Fitting an antibody to the PH domain of intersectin-1

This site on the PH domain of human intersectin-1 posed a mixed chemical problem. Several lysines and an arginine lay beside exposed hydrophobic side chains and a few acids. A binder covering such a surface has to balance nonpolar contact against the cost of stripping water from charged groups.

Target sequence: KFLHSGKLYKAKSNKELYGFLFNDFLLLTQITKPLGSSGTDKVFSPKSNLQYKMYKTPIFLNEVLVKLPTDPSGDEPIFHISHIDRVYTLRAESINERTAWVQKIKAASE

Starting antibody Fv: VH: EVQLVESGGGLVQPGGSLRLSCAASGFTFSNATMNWVRQAPGKGLEWVGQIKSKLYFSTTHYAESVKGRFTISRDDSKNSLYLQMNSLKTEDTAVYYCARETKLLKPGLYWGQGTTVTVSS VL: DIVMTQTPLSLSVTPGQPASISCKSSQSSDDDIDDDDLNWVLQKPGQSPQRLIYELDSRDSGVPDRFSGSGSGTDFTLKISRVEAEDVGVYYCMQDDDRWTFGQGTKLEIK

In silico complex, binder last:
Amino acid sequence: KFLHSGKLYKAKSNKELYGFLFNDFLLLTQITKPLGSSGTDKVFSPKSNLQYKMYKTPIFLNEVLVKLPTDPSGDEPIFHISHIDRVYTLRAESINERTAWVQKIKAASE
Amino acid sequence: EVQLVESGGGLVQPGGSLRLSCAASGFTFSNATMNWVRQAPGKGLEWVGQIKSKLYFSTTHYAESVKGRFTISRDDSKNSLYLQMNSLKTEDTAVYYCARETKLLKPGLYWGQGTTVTVSS
Amino acid sequence: DIVMTQTPLSLSVTPGQPASISCKSSQSSDDDIDDDDLNWVLQKPGQSPQRLIYELDSRDSGVPDRFSGSGSGTDFTLKISRVEAEDVGVYYCMQDDDRWTFGQGTKLEIK
């Protein structure tokens, strides 16, 4: 059901996303900042009060191809998710995370 | 050879109704998100709304200027997209295009030739 | 709602000279237009619109390499390195998120 989650970034804009991978779809979200609680002077800030808003419509895995870039110049942890309406060029936090994302998405998309 | 052909435009009085059609070919219509875009005489392009594929429950979204008056529907068995326009206003006068965007196989933004709607008394 | 503002609204260019069109979104850094959602569309006289650039800087098939896109955050630019007579028309920036938003257009003419 739930398979993996973690930070992802849009490779071109560096927009921060948070991904939730399930067995049949991938949900990309953005972490929203708590409103009205800037936490400028707080002794303790709640760390688990993060809210997520959907970045795009869920990506159903039966319509997805996952690709690594042809790596001519670097060790950047970039991968591509090609969907019928959109290509997502994403950067994971590390090469190991990219491998995990690519393997799990491929396995879930069958 | 993606082709989109709009039809159903014409002259109608304010408050009237009109139904536009868009015949699609050259791609798997049932998998596509389809959009309506209009252009008033001498003006720029304005998005009217969209309808998602059946996988996304054919959900629709509309520009605020037409919400409540226009309804987008699709018939995947006929590869056809429709725009039902009710309570028409003079500011709805425009050329209406159906449009489809894809980033797979043959990336592109595909448009029909448009059909003209004139709302005047 | 996102508003996309183009400058200039009209542009007269001598053939062979460069041209540059700016597009600025109303959104702040928290709601910046995603680079993947930024497109450039050309409508030539008497024709339906056609896309030139998608995903900020990717050219559609058949689009000459004298067209290039760039930008980030809220500020985006289309450049034509050498304007030719066939480039006449109205250029729109376009965001294709869940809804589509067009700039007001920039009319390019040959001087």
């Amino acid at each position: 059901k739930f398979l993996h989650s973690g930070k992802l970034y849009k490779a071109k804009s560096n927009k921060e996303l948070y991904g939730f991978l399930f067995n049949d779809f991938l949900l990309l979200t953005q972490i929203t900042k708590p409103l009205g609680s800037s936490g400028t002077d707080k002794v303790f800030s709640p760390k688990s009060n993060l809210q997520y808003k959907m970045y795009k419509t869920p990506i159903f895995l039966n319509e997805v191809l996952v690709k690594l870039p042809t790596d001519p110049s670097g060790d950047e942890p970039i991968f591509h998710i090609s969907h019928i309406d959109r290509v997502y060029t994403l950067r994971a936090e590390s090469i190991n995370e990219r491998t995990a994302w690519v393997q799990k998405i491929k396995a879930a998309s069958e | 050879e993606v082709q989109l052909v709009e039809s159903g435009g014409g002259l109608v009085q304010p408050g009237g109704s009109l139904r536009l059609s868009c015949a699609a070919s050259g791609f798997t219509f049932s998998n596509a998100t389809m959009n309506w875009v209009r252009q008033a005489p001498g003006k720029g392009l304005e998005w009217v709304g969209q309808i998602k594929s059946k996988l996304y429950f054919s959900t629709t979204h509309y520009a605020e200027s037409v919400k409540g008056r226009f309804t987008i529907s699709r018939d995947d068995s006929k590869n056809s997209l429709y725009l039902q326009m009710n309570s028409l206003k003079t500011e709805d006068t425009a050329v209406y295009y159906c449009a489809r965007e894809t980033k797979l196989l043959k990336p592109g933004l595909y448009w029909g030739q448009g059909t003209t709607v004139t709302v005047s008394s | 709602d996102i508003v996309m503002t183009q400058t200039p609204l009209s542009l007269s260019v001598t053939p062979g000279q460069p041209a540059s069109i700016s597009c600025k979104s109303s959104q702040s850094s928290d709601d910046d237009i995603d680079d993947d959602d930024l497109n450039w569309v050309l409508q030539k006289p008497g024709q339906s619109p056609q896309r030139l650039i998608y995903e900020l800087d990717s050219r559609d098939s058949g689009v000459p390499d004298r067209f290039s896109g760039s930008g980030s955050g809220t500020d985006f630019t289309l450049k034509i390195s050498r304007v030719e007579a066939e480039d006449v028309g109205v250029y729109y920036c376009m965001q294709d998120d869940d809804r589509w938003t067009f700039g007001q257009g920039t009319k390019l003419e040959i001087k």

All structures and binding effects described here were computed, and none was measured. H: and L: mark the binder's heavy and light chains, and residues without a prefix belong to the target. Numbering runs sequentially along each chain. Each variant was built from, and compared with, the best design up to that point, called the baseline.

At the start, aspartates in the light-chain loops faced K10, K12, K53, K56 and R86, while the heavy chain covered F60, I84 and D85.

H:L55I, in CDR-H2, left the predicted hold on the target about as it was. Isoleucine lay against F60 and E63 just as leucine had, suggesting that this spot cared little where the side chain branched. The baseline was unchanged.

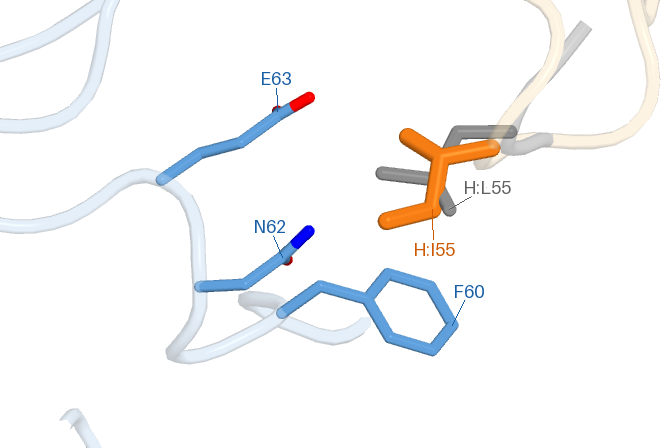
H:L55I beside F60, N62 and E63, with the old side chain gray, the new one orange and target residues blue. Only one of the repeated predictions is pictured each time, with dashes for its possible hydrogen bonds; the text counts only contacts that most of the models share.

The H:E101V + H:K106M + L:D31E variant was predicted to bind about the same. In CDR-H3, H:101 only grazed D85 in either form, and H:106 had no lasting partner. The longer acid at L:31 kept the salt bridge to K53. These swaps changed little where they sat and were not kept.

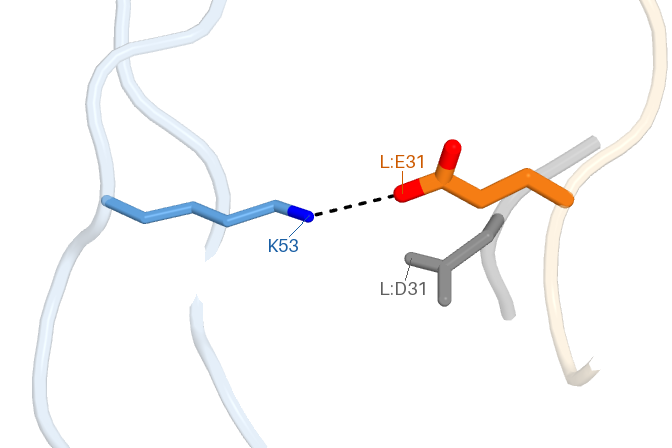
L:D31E beside K53.

Variant L:D35Y + L:E55V brought a gain in predicted affinity and became the baseline. In CDR-L1, tyrosine stayed against K12 but gave up the aspartate's hydrogen bond to the S13 backbone. In CDR-L2, valine traded a backbone hydrogen bond to K12 for nonpolar contact with V87. H:Y56 and H:K103 also gained hydrogen bonds to the backbones of F60 and I84, respectively. The binder may have settled better overall, though neither swap could be credited alone.

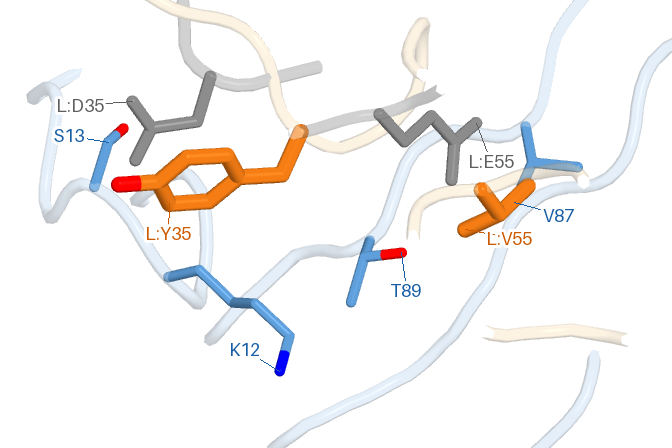
L:D35Y + L:E55V among K12, S13, V87 and T89.

Applied to this baseline, H:L55I + L:Y35I disfavored predicted binding and was dropped. The isoleucines still touched F60 and K12, respectively, but H:Y56 lost its contacts with T57, P58 and the F60 backbone, while H:K52 gained a salt bridge to D85. Since H:L55I had been neutral earlier, removing the tyrosine was the likelier cause.

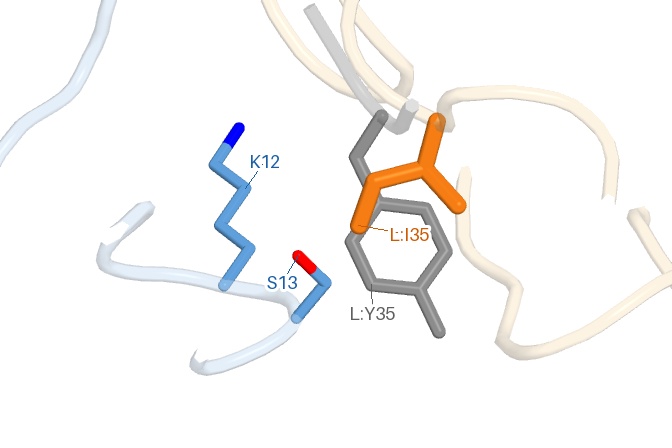
L:Y35I beside K12 and S13.

H:T33Y + H:K103W + L:D34Y left the modelled hold far looser and was discarded. The complex could not be placed reliably, so its new contacts were unknown. Previously, H:T33 had hydrogen-bonded to D85, H:K103 had lain along R86 and V87, and L:D34 had paired with K10 and R86. Bulky rings may have disrupted the polar contacts or crowded the interface.

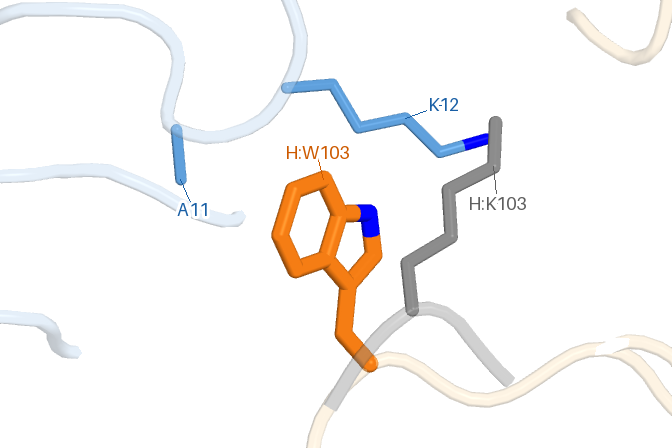
H:K103W near A11 and K12, with the old binder laid onto the new pose.

The L:D31E + L:Y35D + L:V55E variant was predicted to bind worse, so the baseline stood. The acids made salt bridges to K53 and K12 and hydrogen bonds to S13. However, the valine's contact with V87 vanished, as did heavy-chain hydrogen bonds to the F60 and I84 backbones. Extra charge pairs apparently did not make up for losses elsewhere.

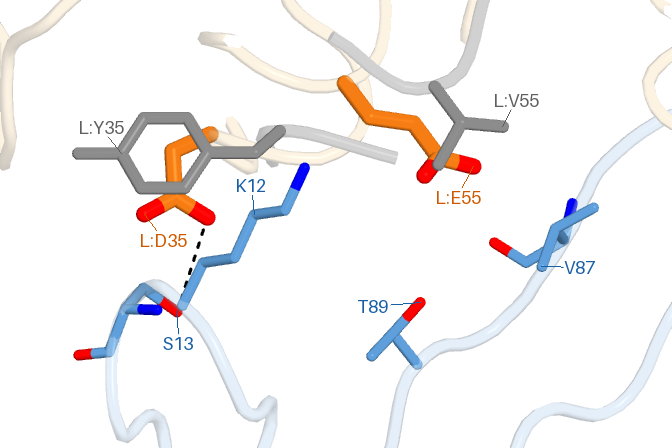
L:V55E + L:Y35D among K12, S13, V87 and T89.

Variant H:K103Y gave a slight gain in predicted affinity and was carried forward. Tyrosine preserved this CDR-H3 position's backbone hydrogen bond with I84 and its contacts with R86 and V87, and also reached D85. The benefit plausibly came from the ring's broader surface, or from removing a positive charge near R86.

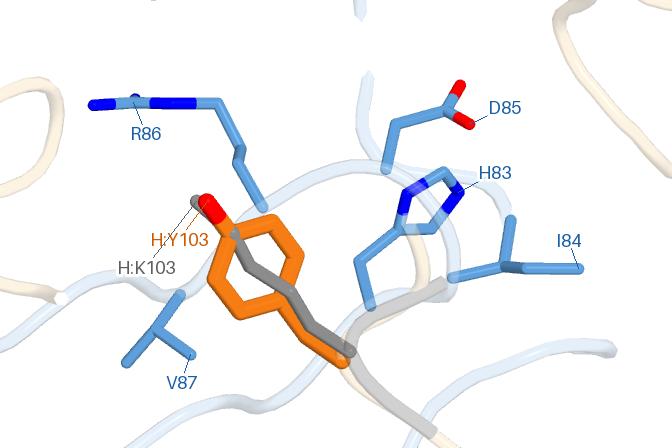
H:K103Y along H83, I84, D85, R86 and V87.

On the new baseline, H:L55F was neutral for predicted binding and was not adopted. Phenylalanine rested against N62 where leucine had met F60, exchanging one contact for another. Like the earlier isoleucine result, this suggested a position tolerant of different hydrophobic shapes.

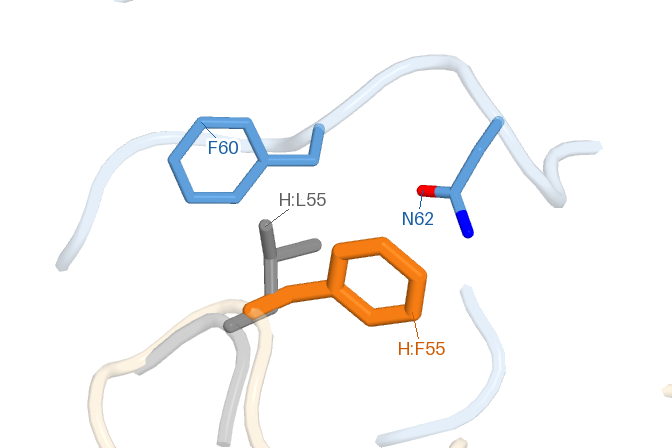
H:L55F beside F60 and N62.

H:T102L + L:D34F greatly loosened the predicted hold and was set aside. No dependable binding arrangement emerged. In the baseline, H:T102 had hydrogen-bonded to the I84 backbone, while L:D34 had formed salt bridges with K10 and R86 and a hydrogen bond to Y55. Neither nonpolar side chain could supply such interactions, which may explain the loss.

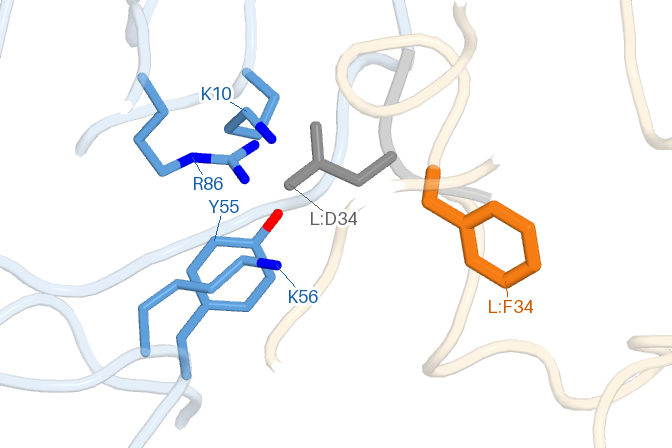
L:D34F among K10, Y55, K56 and R86.

With H:T33I + H:Y103K + L:V55E, the antibody was predicted to bind far worse, and the baseline stayed. Isoleucine touched D85 but lacked threonine's hydrogen bond to it. Lysine again put a positive charge near R86, and the backbone bond from that position to I84 disappeared. Glutamate lost the valine's contact with V87. Because the choice at H:103 had mattered only slightly by itself, the other swaps probably contributed.

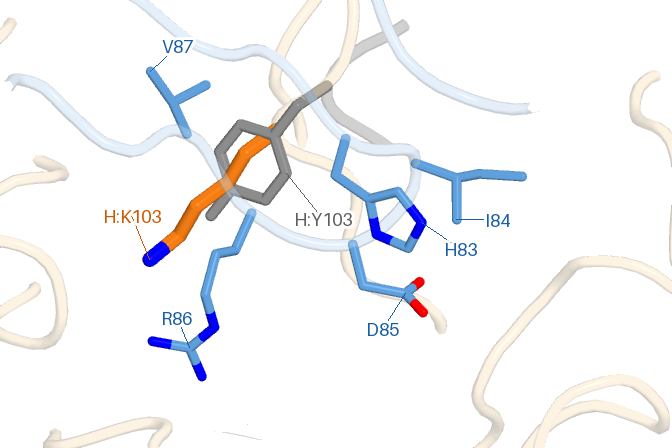
H:Y103K along H83, I84, D85, R86 and V87.

Variant H:L105R + L:S29E + L:V55E produced a large gain in predicted affinity and became the baseline. Arginine gave CDR-H3 a salt bridge to E63 from a position that had lacked a stable partner. L:E55 kept contact with V87 while adding a salt bridge to K12 and hydrogen bonds to the side chain and backbone of T89. L:E29 made no persistent contact, though it may have helped through longer-range attraction.

The new charge pairs were plausible sources of the gain, but no swap was isolated. L:V55E had also appeared in losing variants without reaching T89, so its value may have depended on its surroundings.

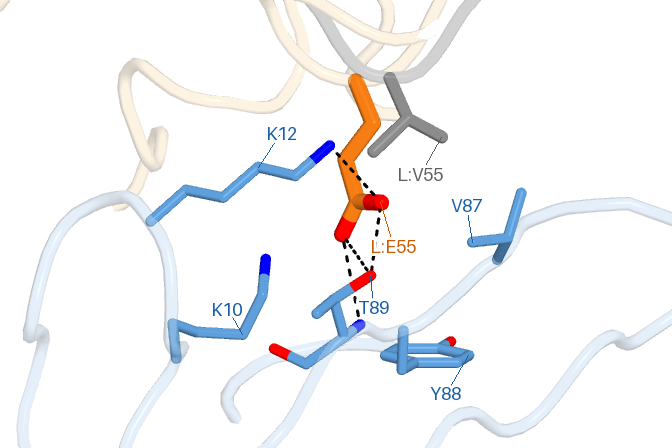
L:V55E among K10, K12, V87, Y88 and T89.

Applied to that baseline, H:L55Y + L:D37E + L:E55Y weakened predicted binding and was not kept. H:Y55 added a hydrogen bond to N62, and L:E37 preserved the salt bridges to K10, K56 and R86. L:Y55 spread across K10, K12, V87 and T89, but forfeited the K12 salt bridge and the bond to the T89 side chain. Broader contact may have been a poor substitute for these polar interactions.

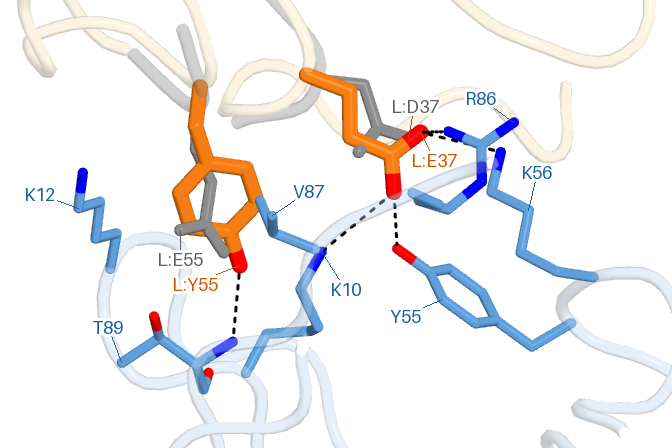
L:E55Y + L:D37E among K10, K12, Y55, K56, R86, V87 and T89.

H:T102S + H:L104S left the computed hold much looser and was rejected. The resulting structure was too uncertain to interpret. In the baseline, H:T102 only brushed I84, whereas H:L104 nestled among E63, S82, H83 and I84. Shrinking that leucine to a small polar residue was the more obvious suspect, although the threonine might have supported the loop's shape.

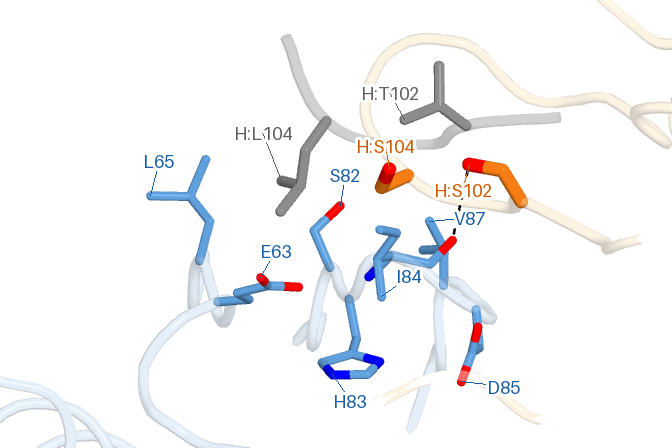
H:L104S + H:T102S among E63, L65, S82, H83, I84, D85 and V87.

The L:D36W + L:D96Y variant was predicted to bind worse and was dropped. Tryptophan touched S13 but lost the salt bridge to K10. In CDR-L3, tyrosine leaned on R86 and hydrogen-bonded to the D85 backbone, replacing a salt bridge to R86. The heavy chain also lost contacts with H83. Together, the rings seemed less suited to this basic surface than the acids.

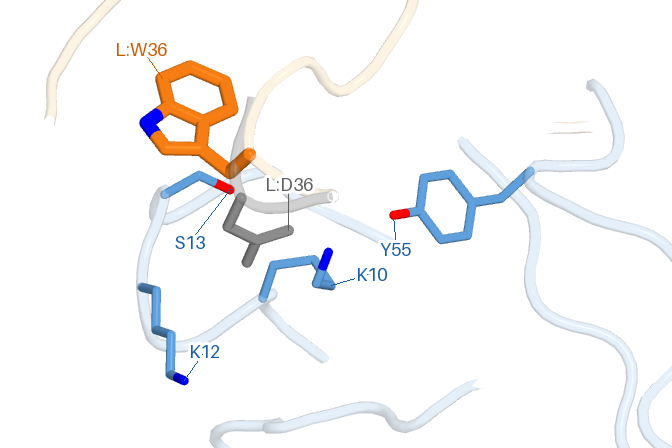
L:D36W among K10, K12, S13 and Y55.

Variant L:I33W + L:D57Q showed a loss of predicted affinity, leaving the baseline in place. Tryptophan, like isoleucine, scarcely reached K15. Glutamine remained against K12 but, being neutral, could not keep the salt bridge. That lost charge pair was a likely cause, though the tryptophan could have acted indirectly.

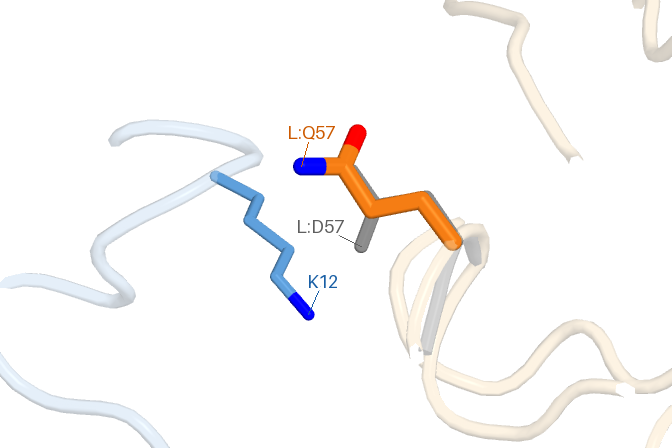
L:D57Q beside K12.

The best design overall carried H:K103Y + H:L105R + L:S29E + L:D35Y, with L:55 returned to its original glutamate. It was predicted to bind far better than the start, with a confidently modelled interface.

Final sequence: VH: EVQLVESGGGLVQPGGSLRLSCAASGFTFSNATMNWVRQAPGKGLEWVGQIKSKLYFSTTHYAESVKGRFTISRDDSKNSLYLQMNSLKTEDTAVYYCARETYLRKPGLYWGQGTTVTVSS VL: DIVMTQTPLSLSVTPGQPASISCKSSQSEDDDIDYDDLNWVLQKPGQSPQRLIYELDSRDSGVPDRFSGSGSGTDFTLKISRVEAEDVGVYYCMQDDDRWTFGQGTKLEIK

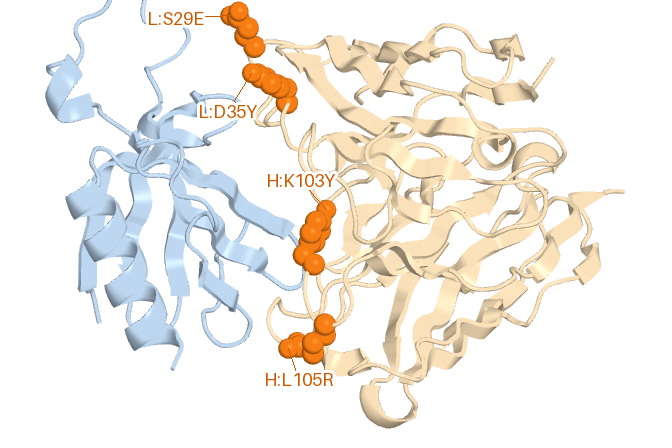
The whole final complex, with the target pale blue, the binder pale orange and side chains that differ from the start as orange spheres.

Across the basic part of the site, the predictions favored light-chain acids: L:D34 and L:D36 at K10, L:D37 among K10, K56 and R86, L:E55 and L:D57 at K12, and L:D96 at R86. L:35 was an exception, where the favored designs carried tyrosine. On the heavy chain, they favored a small hydrogen-bonding residue at H:33 for D85, tyrosine at H:103 along I84 to V87, leucine at H:104 against H83 and I84, and arginine at H:105 for E63. H:Y56 covered F60 and H83 but was never varied, while H:55 tolerated different hydrophobic residues.

The predictions disfavored variants that replaced salt-bridging acids with rings or neutral groups, enlarged H:T33 or H:T102, or shrank H:L104, and mildly disfavored lysine at H:103 beside R86. Most of these preferences were inferred from combined swaps. Together they pointed to pairing charges residue by residue while keeping CDR-H3 close against the stretch from H83 to V87.